# Redesigning a minibinder against a bacterial acetyltransferase

The target is a bacterial acetyltransferase, with this sequence: MIGNDVWIGYGATIMPGINIGDGAIIGAQSVVTRDVPSYRIVGGNPAQEIRKRFEDSMIEDLLNIRWWDWDIQKITRHLHAICGADIEVLRRAFDSE

The starting minibinder is: SPPLKEEDYKSPEEYLKALLERIKESKSKKEMKEALEGIMKVALKHRSKKLGEIMQEYADVIPERLDEAGFIYPFLHMKLAKQ

Predicted structure:
Amino acid sequence: MIGNDVWIGYGATIMPGINIGDGAIIGAQSVVTRDVPSYRIVGGNPAQEIRKRFEDSMIEDLLNIRWWDWDIQKITRHLHAICGADIEVLRRAFDSE
Amino acid sequence: SPPLKEEDYKSPEEYLKALLERIKESKSKKEMKEALEGIMKVALKHRSKKLGEIMQEYADVIPERLDEAGFIYPFLHMKLAKQ
Repeated sequence: MIGNDVWIGYGATIMPGINIGDGAIIGAQSVVTRDVPSYRIVGGNPAQEIRKRFEDSMIEDLLNIRWWDWDIQKITRHLHAICGADIEVLRRAFDSE
Repeated sequence: SPPLKEEDYKSPEEYLKALLERIKESKSKKEMKEALEGIMKVALKHRSKKLGEIMQEYADVIPERLDEAGFIYPFLHMKLAKQ
């Protein structure tokens, strides 16, 4: 199962039965043989974790906010927050609705 | 550089390519943010498999650029259109 907000690099292979967590980035030409936790970047053959995209507190916030589950109207209203780099702007959008 | 406008392109596909190239080449976080917003808008408006295929052509460079700049949403996946 592949989560939301996931990017899969060109030519990457994900083995059957593997779960890719929300917000993960899979590097090009990687061979993913184990589950990838949310908001990790992995790469290589076999794929290894390169790093977390954000600190744990921000990852927890993103997983709680789950902007990808919002209806289309809410996503459209808050594109500035979603397409930005400031979690506090996104948190305020979440709290206001 | 001014924001790219969909009306200046002959198709949503050409517009999307221009937005992706802007993110790939831009030195400005503001330009990248504007382009990312444009990508989201065109994806939500058209909900096209062709647009998803175009985004895959950039799969090896765009997410890294956005992630390095600290963007929350480094991904242009079409899952938002599947409702």

Every structure and outcome described here is computed, and none has been measured.

## D67P and F75L

Making D67P and F75L together gives a predicted loss against the starting design. Binder Asp67, in helix 3, rests on target Ile25 and forms salt bridges with target Arg51 and Arg53. Binder Phe75, in the C-terminal loop, lies across target Asp5, Val6 and Trp7. The variant cannot be placed reliably, so its contacts are unknown. Proline may disturb the helix, but either replacement could be responsible. The starting sequence remains the working design.

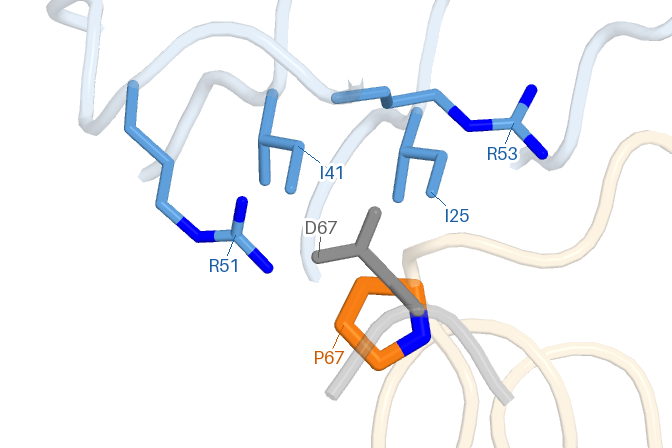
D67P, with the old side chain in gray, the new one in orange and target Ile25, Ile41, Arg51 and Arg53 in blue. These views use one predicted model apiece and draw its polar contacts as dashes; the text goes by what most predictions agree on, which may be fewer bonds.

## K33F and P74Q

The pair K33F and P74Q also brings a predicted loss. Binder Lys33, in helix 2, hydrogen-bonds to the backbone of target His80 and touches Cys83, while binder Pro74 sits against target Ile25 and Arg53. A phenylalanine side chain cannot donate that hydrogen bond, and glutamine lacks proline's rigidity. Either could matter, but there is no dependable model of the complex to check, and both are dropped.

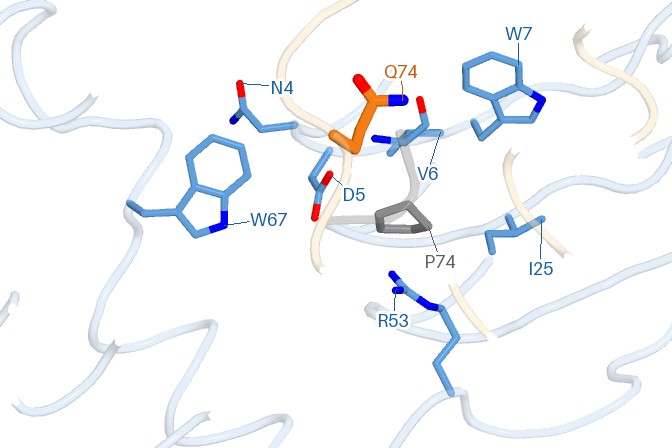
P74Q laid onto the earlier design's pose, near target Asp5, Trp7, Ile25 and Arg53.

## P63F

P63F leaves predicted binding essentially unchanged. Binder Pro63, in helix 3, touches target Trp7 and Ile25, whereas phenylalanine reaches only Trp7. The backbone hydrogen bond from binder Ala59 to target Trp7 disappears, as does the salt bridge from binder Asp67 to target Arg53. Aromatic contact may offset these losses, but the working design keeps its proline.

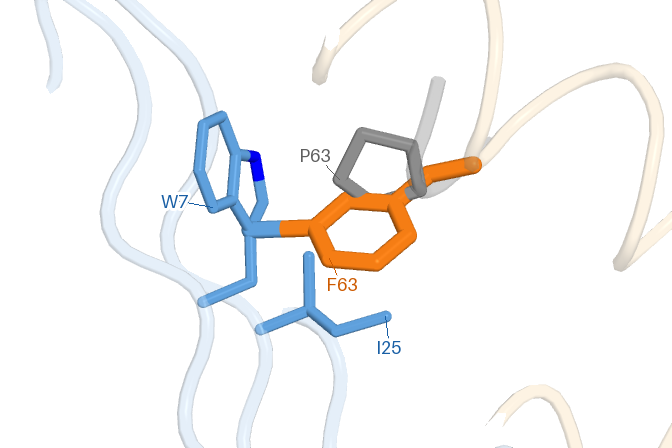
P63F beside target Trp7 and Ile25.

## K33Q

With K33Q comes a predicted gain. Glutamine keeps lysine's hydrogen bond to the target His80 backbone and its contact with Cys83. It also reaches target Gly84, against which binder Ile72 no longer packs. A backbone partner needs no charge, so a shorter, neutral polar side chain may simply fit better. Gln33 enters the working design.

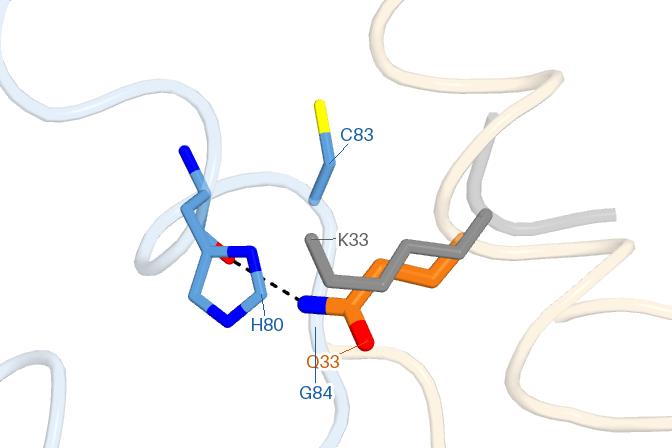
K33Q beside target His80, Cys83 and Gly84.

## D67P

On its own, D67P produces a large predicted loss and is discarded. The binder's aspartate lies against target Ile25 and Arg53 and pairs with Arg51 and Arg53, while the proline variant finds no well-defined binding position. Besides removing the charge, proline takes away a backbone NH and restricts the chain, so distortion of helix 3 is a plausible cause.

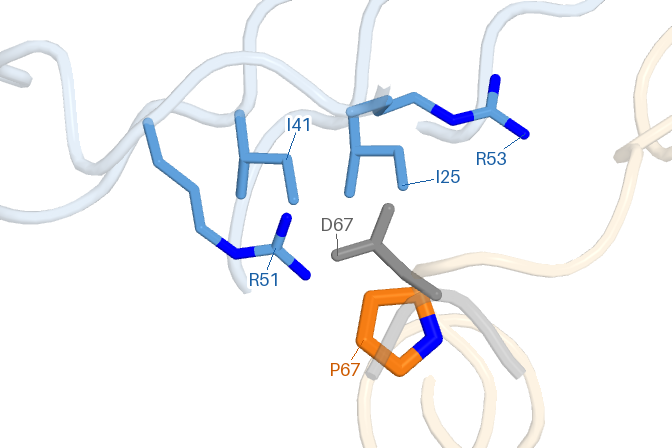
D67P among target Ile25, Ile41, Arg51 and Arg53.

## Q33M and R47Q

A large predicted loss follows from combining Q33M and R47Q. Methionine is close to glutamine in size but cannot reproduce its hydrogen bond to the target His80 backbone. Binder Arg47, in a loop, only grazes target Ile72. That makes position 33 the likelier suspect, although the replacements are not separated and the variant's placement is uncertain. Neither is kept.

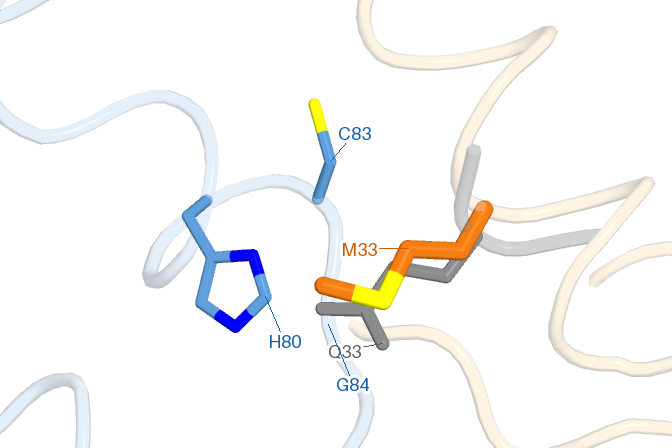
Q33M next to target His80, Cys83 and Gly84.

## Q33L and A59M

The design carrying Q33L and A59M suffers a large predicted loss. Leucine, too, has no polar group to offer the target His80 backbone. Binder Ala59, in helix 3, touches target Trp7 and hydrogen-bonds to it through the backbone, so methionine might crowd a close approach. Without a trustworthy pose, both explanations remain guesses, and the working design stands.

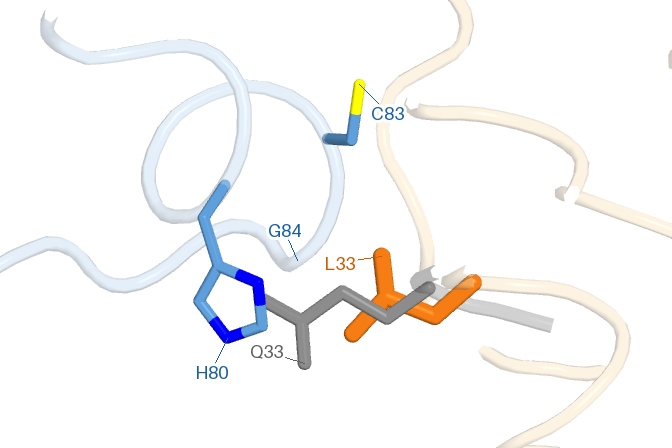
Q33L near target His80, Cys83 and Gly84.

## E37L

E37L alone causes a large predicted loss. In the working design, Glu37 of helix 2 lies along target Leu79, His80 and Cys83 and hydrogen-bonds to His80. Leucine could supply nonpolar surface but not that bond, and the variant does not dock convincingly. The polar tip of glutamate probably matters here, and Glu37 stays.

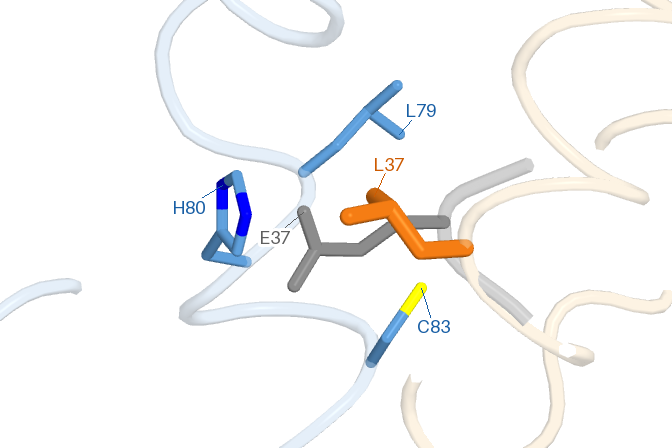
E37L facing target Leu79, His80 and Cys83.

## A59V and I72N

Together, A59V and I72N lead to a large predicted loss. Binder Val59 touches target Gly9 and Tyr10 as well as Trp7, but loses alanine's backbone hydrogen bond. Binder Asn72 keeps the main-chain bond with target Gly84, loses the one to Arg53, and exchanges contact with Leu90 for Met58 and Leu62. An amide is probably a poor match for such oily neighbors.

New contacts appear at binder Gln33, Met55 and Gln56. However, binder Asp67 and Phe71 lose their polar links to target Arg53, and Asp67 leaves target Ile25. The blame cannot be divided, and both replacements are dropped.

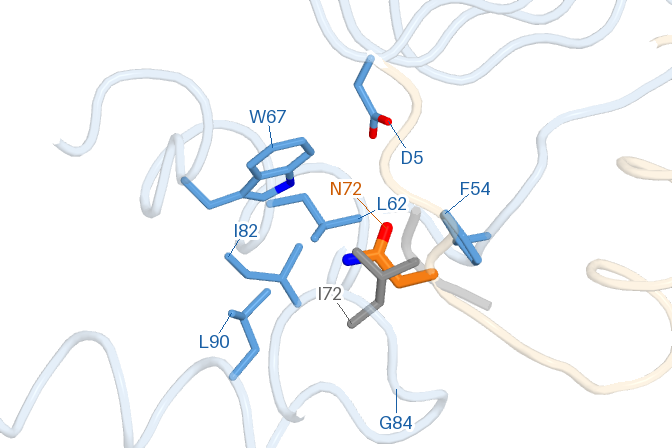
I72N amid target Phe54, Leu62, Gly84 and Leu90.

## Q33T and M40L

For Q33T with M40L, the result is a large predicted loss. Binder Met40, in helix 2, fits against target Leu79, Ile82 and Cys83, a nonpolar patch that branched leucine may follow less easily. Threonine at binder position 33 may be too short to reach the target His80 backbone. The modelled complex is too uncertain to distinguish these ideas, and neither replacement goes forward.

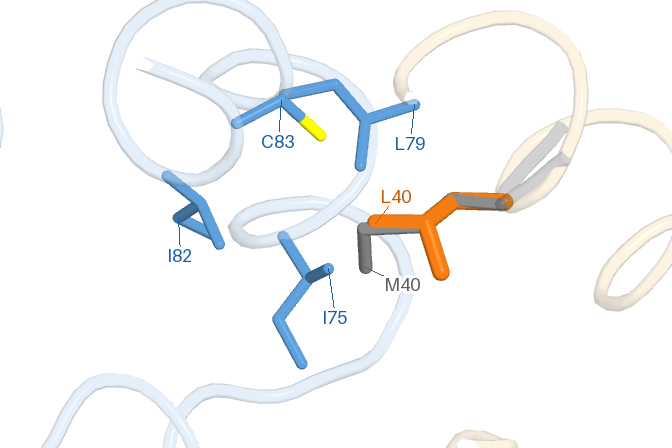
M40L by target Ile75, Leu79, Ile82 and Cys83.

## D67F and M78Y

D67F and M78Y yield neither a clear predicted gain nor a loss. Binder Phe67 gives up the salt bridges to target Arg51 and Arg53 and settles on Ile25 and Ile41. Binder position 78 makes no persistent contact as either residue. Hydrophobic packing seems able to stand in for the charge pairing, which suggests that proline's trouble at 67 lies in the backbone. The working design is unchanged.

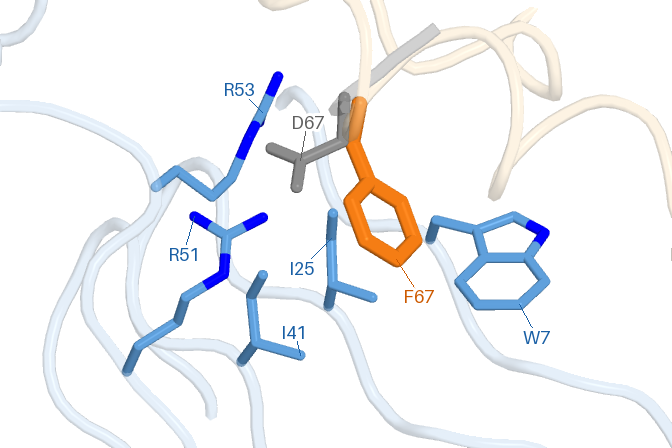
D67F with target Ile25, Ile41, Arg51 and Arg53.

## P74W

The single replacement P74W brings a large predicted loss and is set aside. Binder Pro74 nestles against target Ile25 and Arg53, whereas the tryptophan variant has no credible bound arrangement. The indole may be too bulky, or the loop may depend on proline for its shape in this sequence context.

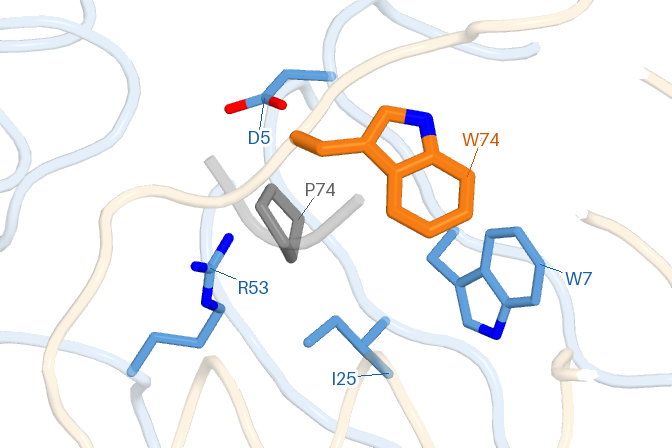
P74W laid onto the earlier design's pose, with target Asp5, Trp7, Ile25 and Arg53.

## Q56Y and F71H

Introducing Q56Y and F71H results in a predicted loss. Binder Gln56 only brushes target Trp7, while tyrosine meets Tyr10 and hydrogen-bonds to the Gly11 backbone. Binder His71 bonds to the target Cys83 backbone, giving up phenylalanine's packing against Cys83 and Gly84 and its backbone bond to Arg53.

The binder shifts, gaining contacts through its Pro74 and Phe75. Its Asp67 loses target Ile25 and the Arg53 salt bridge, and its Ile72 leaves target Leu90. The new contacts apparently do not repay the old ones, and the pair is dropped.

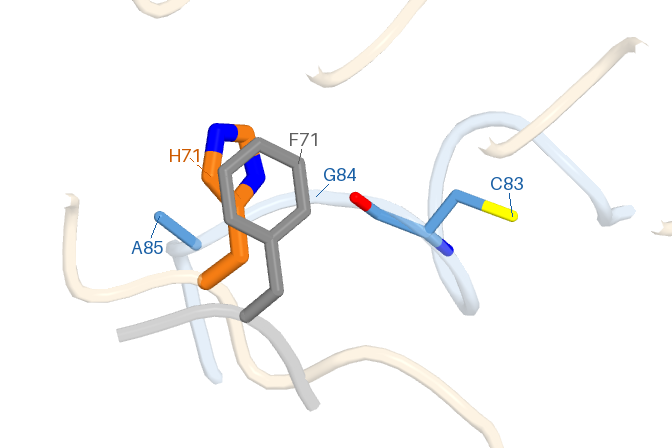
F71H alongside target Cys83, Gly84 and Ala85.

## E37R and R47Y

E37R combined with R47Y registers a predicted loss. Binder Arg37 still touches target His80 and Cys83, but lacks glutamate's hydrogen bond to His80 and its contact with Leu79. Binder Tyr47 makes no lasting contact, where arginine had only a marginal one. The missing hydrogen bond is a reasonable explanation, consistent with E37L, though it is not isolated here. Neither replacement is retained.

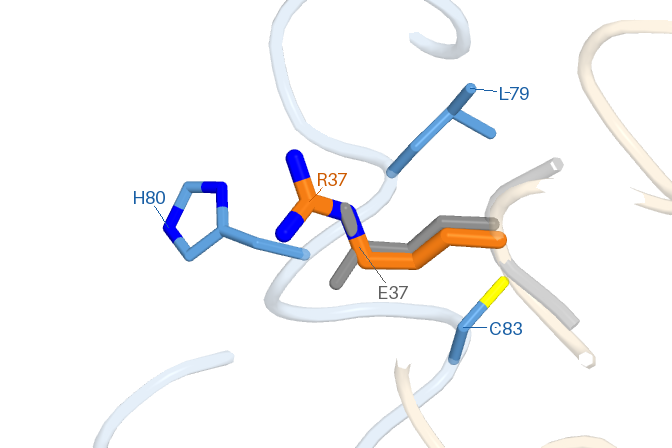
E37R opposite target Leu79, His80 and Cys83.

## L76G

L76G delivers a predicted gain. Leu76, in the binder's C-terminal loop, hardly reaches target Trp7, so little packing is sacrificed. Glycine makes a backbone hydrogen bond to target Asp5, and neighboring binder His77 now pairs main chain to main chain with target Val6. Removing the side chain probably lets the loop lie closer along this stretch of the target. Gly76 joins Gln33 in the working design.

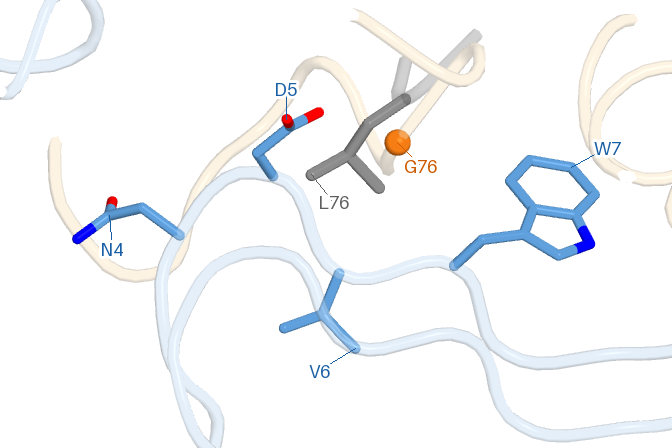
L76G along target Asn4, Asp5, Val6 and Trp7.

## E37R and A81M

A predicted loss accompanies E37R and A81M. This time binder Arg37 keeps contact with target Leu79, His80 and Cys83, yet the hydrogen bond to His80 is again absent. Binder position 81 has no stable target partner before or after. The recurrence with a different companion replacement strengthens the case for glutamate's hydrogen bond. The working design stays as it is.

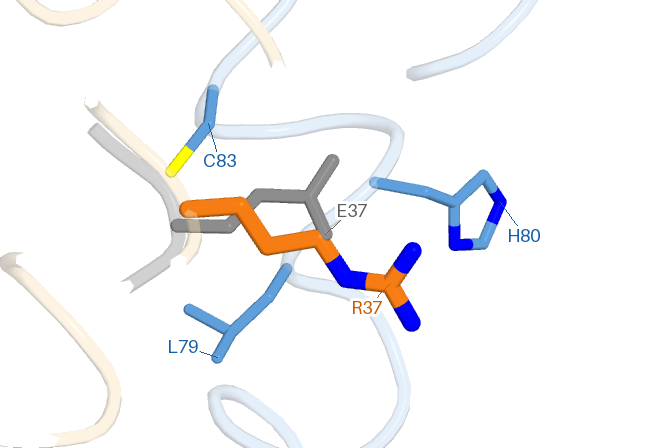
E37R with target Leu79, His80 and Cys83.

## K41R and Q83V

Pairing K41R with Q83V gives a predicted gain. Binder Arg41, in helix 2, leans on target Leu79 just as lysine does, and the binder's last residue, 83, has no consistent contact in either form. Elsewhere, binder Gln56 comes to rest against target Trp7. These contacts do not really explain the gain or show which replacement provides it. Both are carried forward.

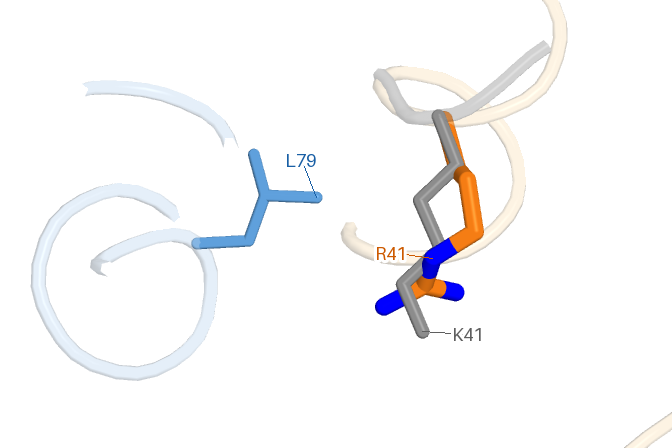
K41R beside target Leu79.

## P74L

By itself, P74L incurs a large predicted loss. Locally it looks attractive: leucine keeps proline's contacts with target Ile25 and Arg53, adds Trp7, and makes backbone hydrogen bonds to Asp5 and Trp7. Binder Ile72 also picks up target Leu62 and Ala85.

Farther away, however, binder Glu37, Met40 and Gln56 lose their packing with target Leu79, Cys83 and Trp7, respectively. The loop's new fit may come at the expense of the helices, and the design is not adopted.

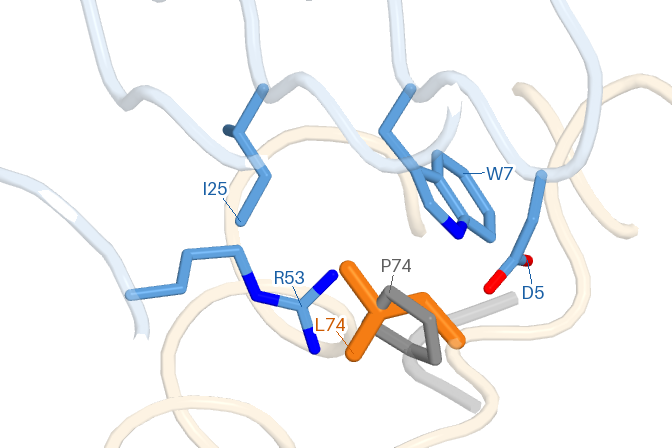
P74L among target Asp5, Trp7, Ile25 and Arg53.

## P74L and F75H

When P74L is made with F75H, the outcome is a predicted gain. Binder Leu74 makes the same contacts as in the previous design. At binder position 75, phenylalanine's contact with target Trp7 gives way to a backbone hydrogen bond with Asp5. Binder Met40 gains target Ile75 and Ile82, and binder Met55 gains Trp7. Meanwhile, binder Gln56 loses its hold on target Trp7 and Ile8, and binder Lys79 its hydrogen bond to target Ile2.

Only F75H separates this design from the last, so histidine makes the difference when Leu74 is present. Perhaps Leu74 and Phe75 compete for room around target Trp7, and histidine relieves the conflict. F75H is untested alone, and both replacements are kept.

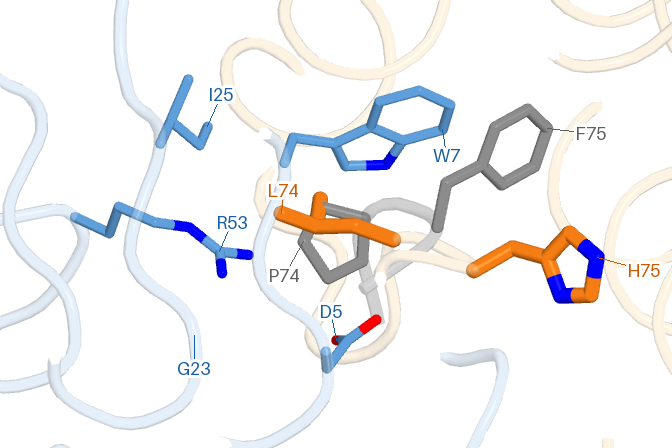
P74L and F75H with target Asp5, Trp7, Gly23, Ile25 and Arg53.

## The final design

The best design overall carries K33Q, K41R, P74L, F75H, L76G and Q83V. It shows a large predicted gain over the start, with a confidently modelled interface.

Its sequence is: SPPLKEEDYKSPEEYLKALLERIKESKSKKEMQEALEGIMRVALKHRSKKLGEIMQEYADVIPERLDEAGFIYLHGHMKLAKV

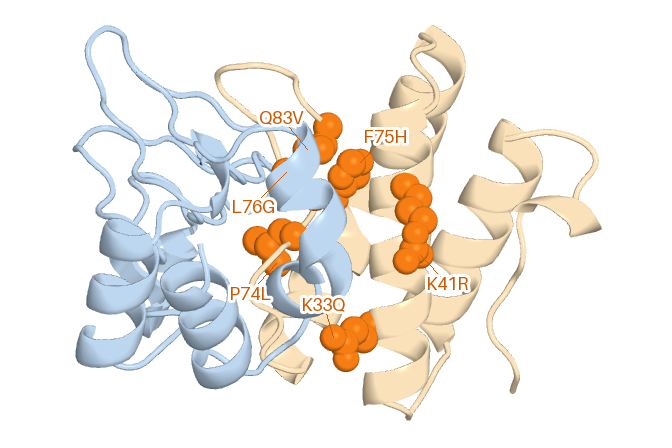
The whole final complex, with the target in pale blue, the binder in pale orange and the side chains that differ from the start as orange spheres.

## What this target wants from a binder

Along binder helix 2, the predictions favor hydrogen bonds beside nonpolar packing. Gln33 bonds to the backbone of target His80, and Glu37 bonds to the same residue. Binder Leu36, Met40 and Arg41 cover the patch around target Leu79, Ile82 and Cys83. Every design with a hydrophobic residue at 33 or 37, or arginine at 37, shows a predicted loss, although most carry another replacement too.

On helix 3, binder Met55, Ala59 and Pro63 offer nonpolar surface to target Trp7. Binder Asp67 pairs with target Arg51 and Arg53. Phenylalanine appears tolerable at 67, but the predictions argue against proline.

In the binder's C-terminal loop, they favor keeping Phe71 and Ile72 hydrophobic, with their backbones bonded to target Arg53 and aromatic Tyr73 against target Trp67 and Ile82. From binder position 74 to 79, the modelled grip relies heavily on backbone hydrogen bonds to the target stretch from Asn4 to Trp7. Here the predictions favor residues that seem to let the main chain lie close: glycine at 76, and leucine at 74 together with histidine at 75. They disfavor tryptophan at 74, and leucine there while Phe75 remains.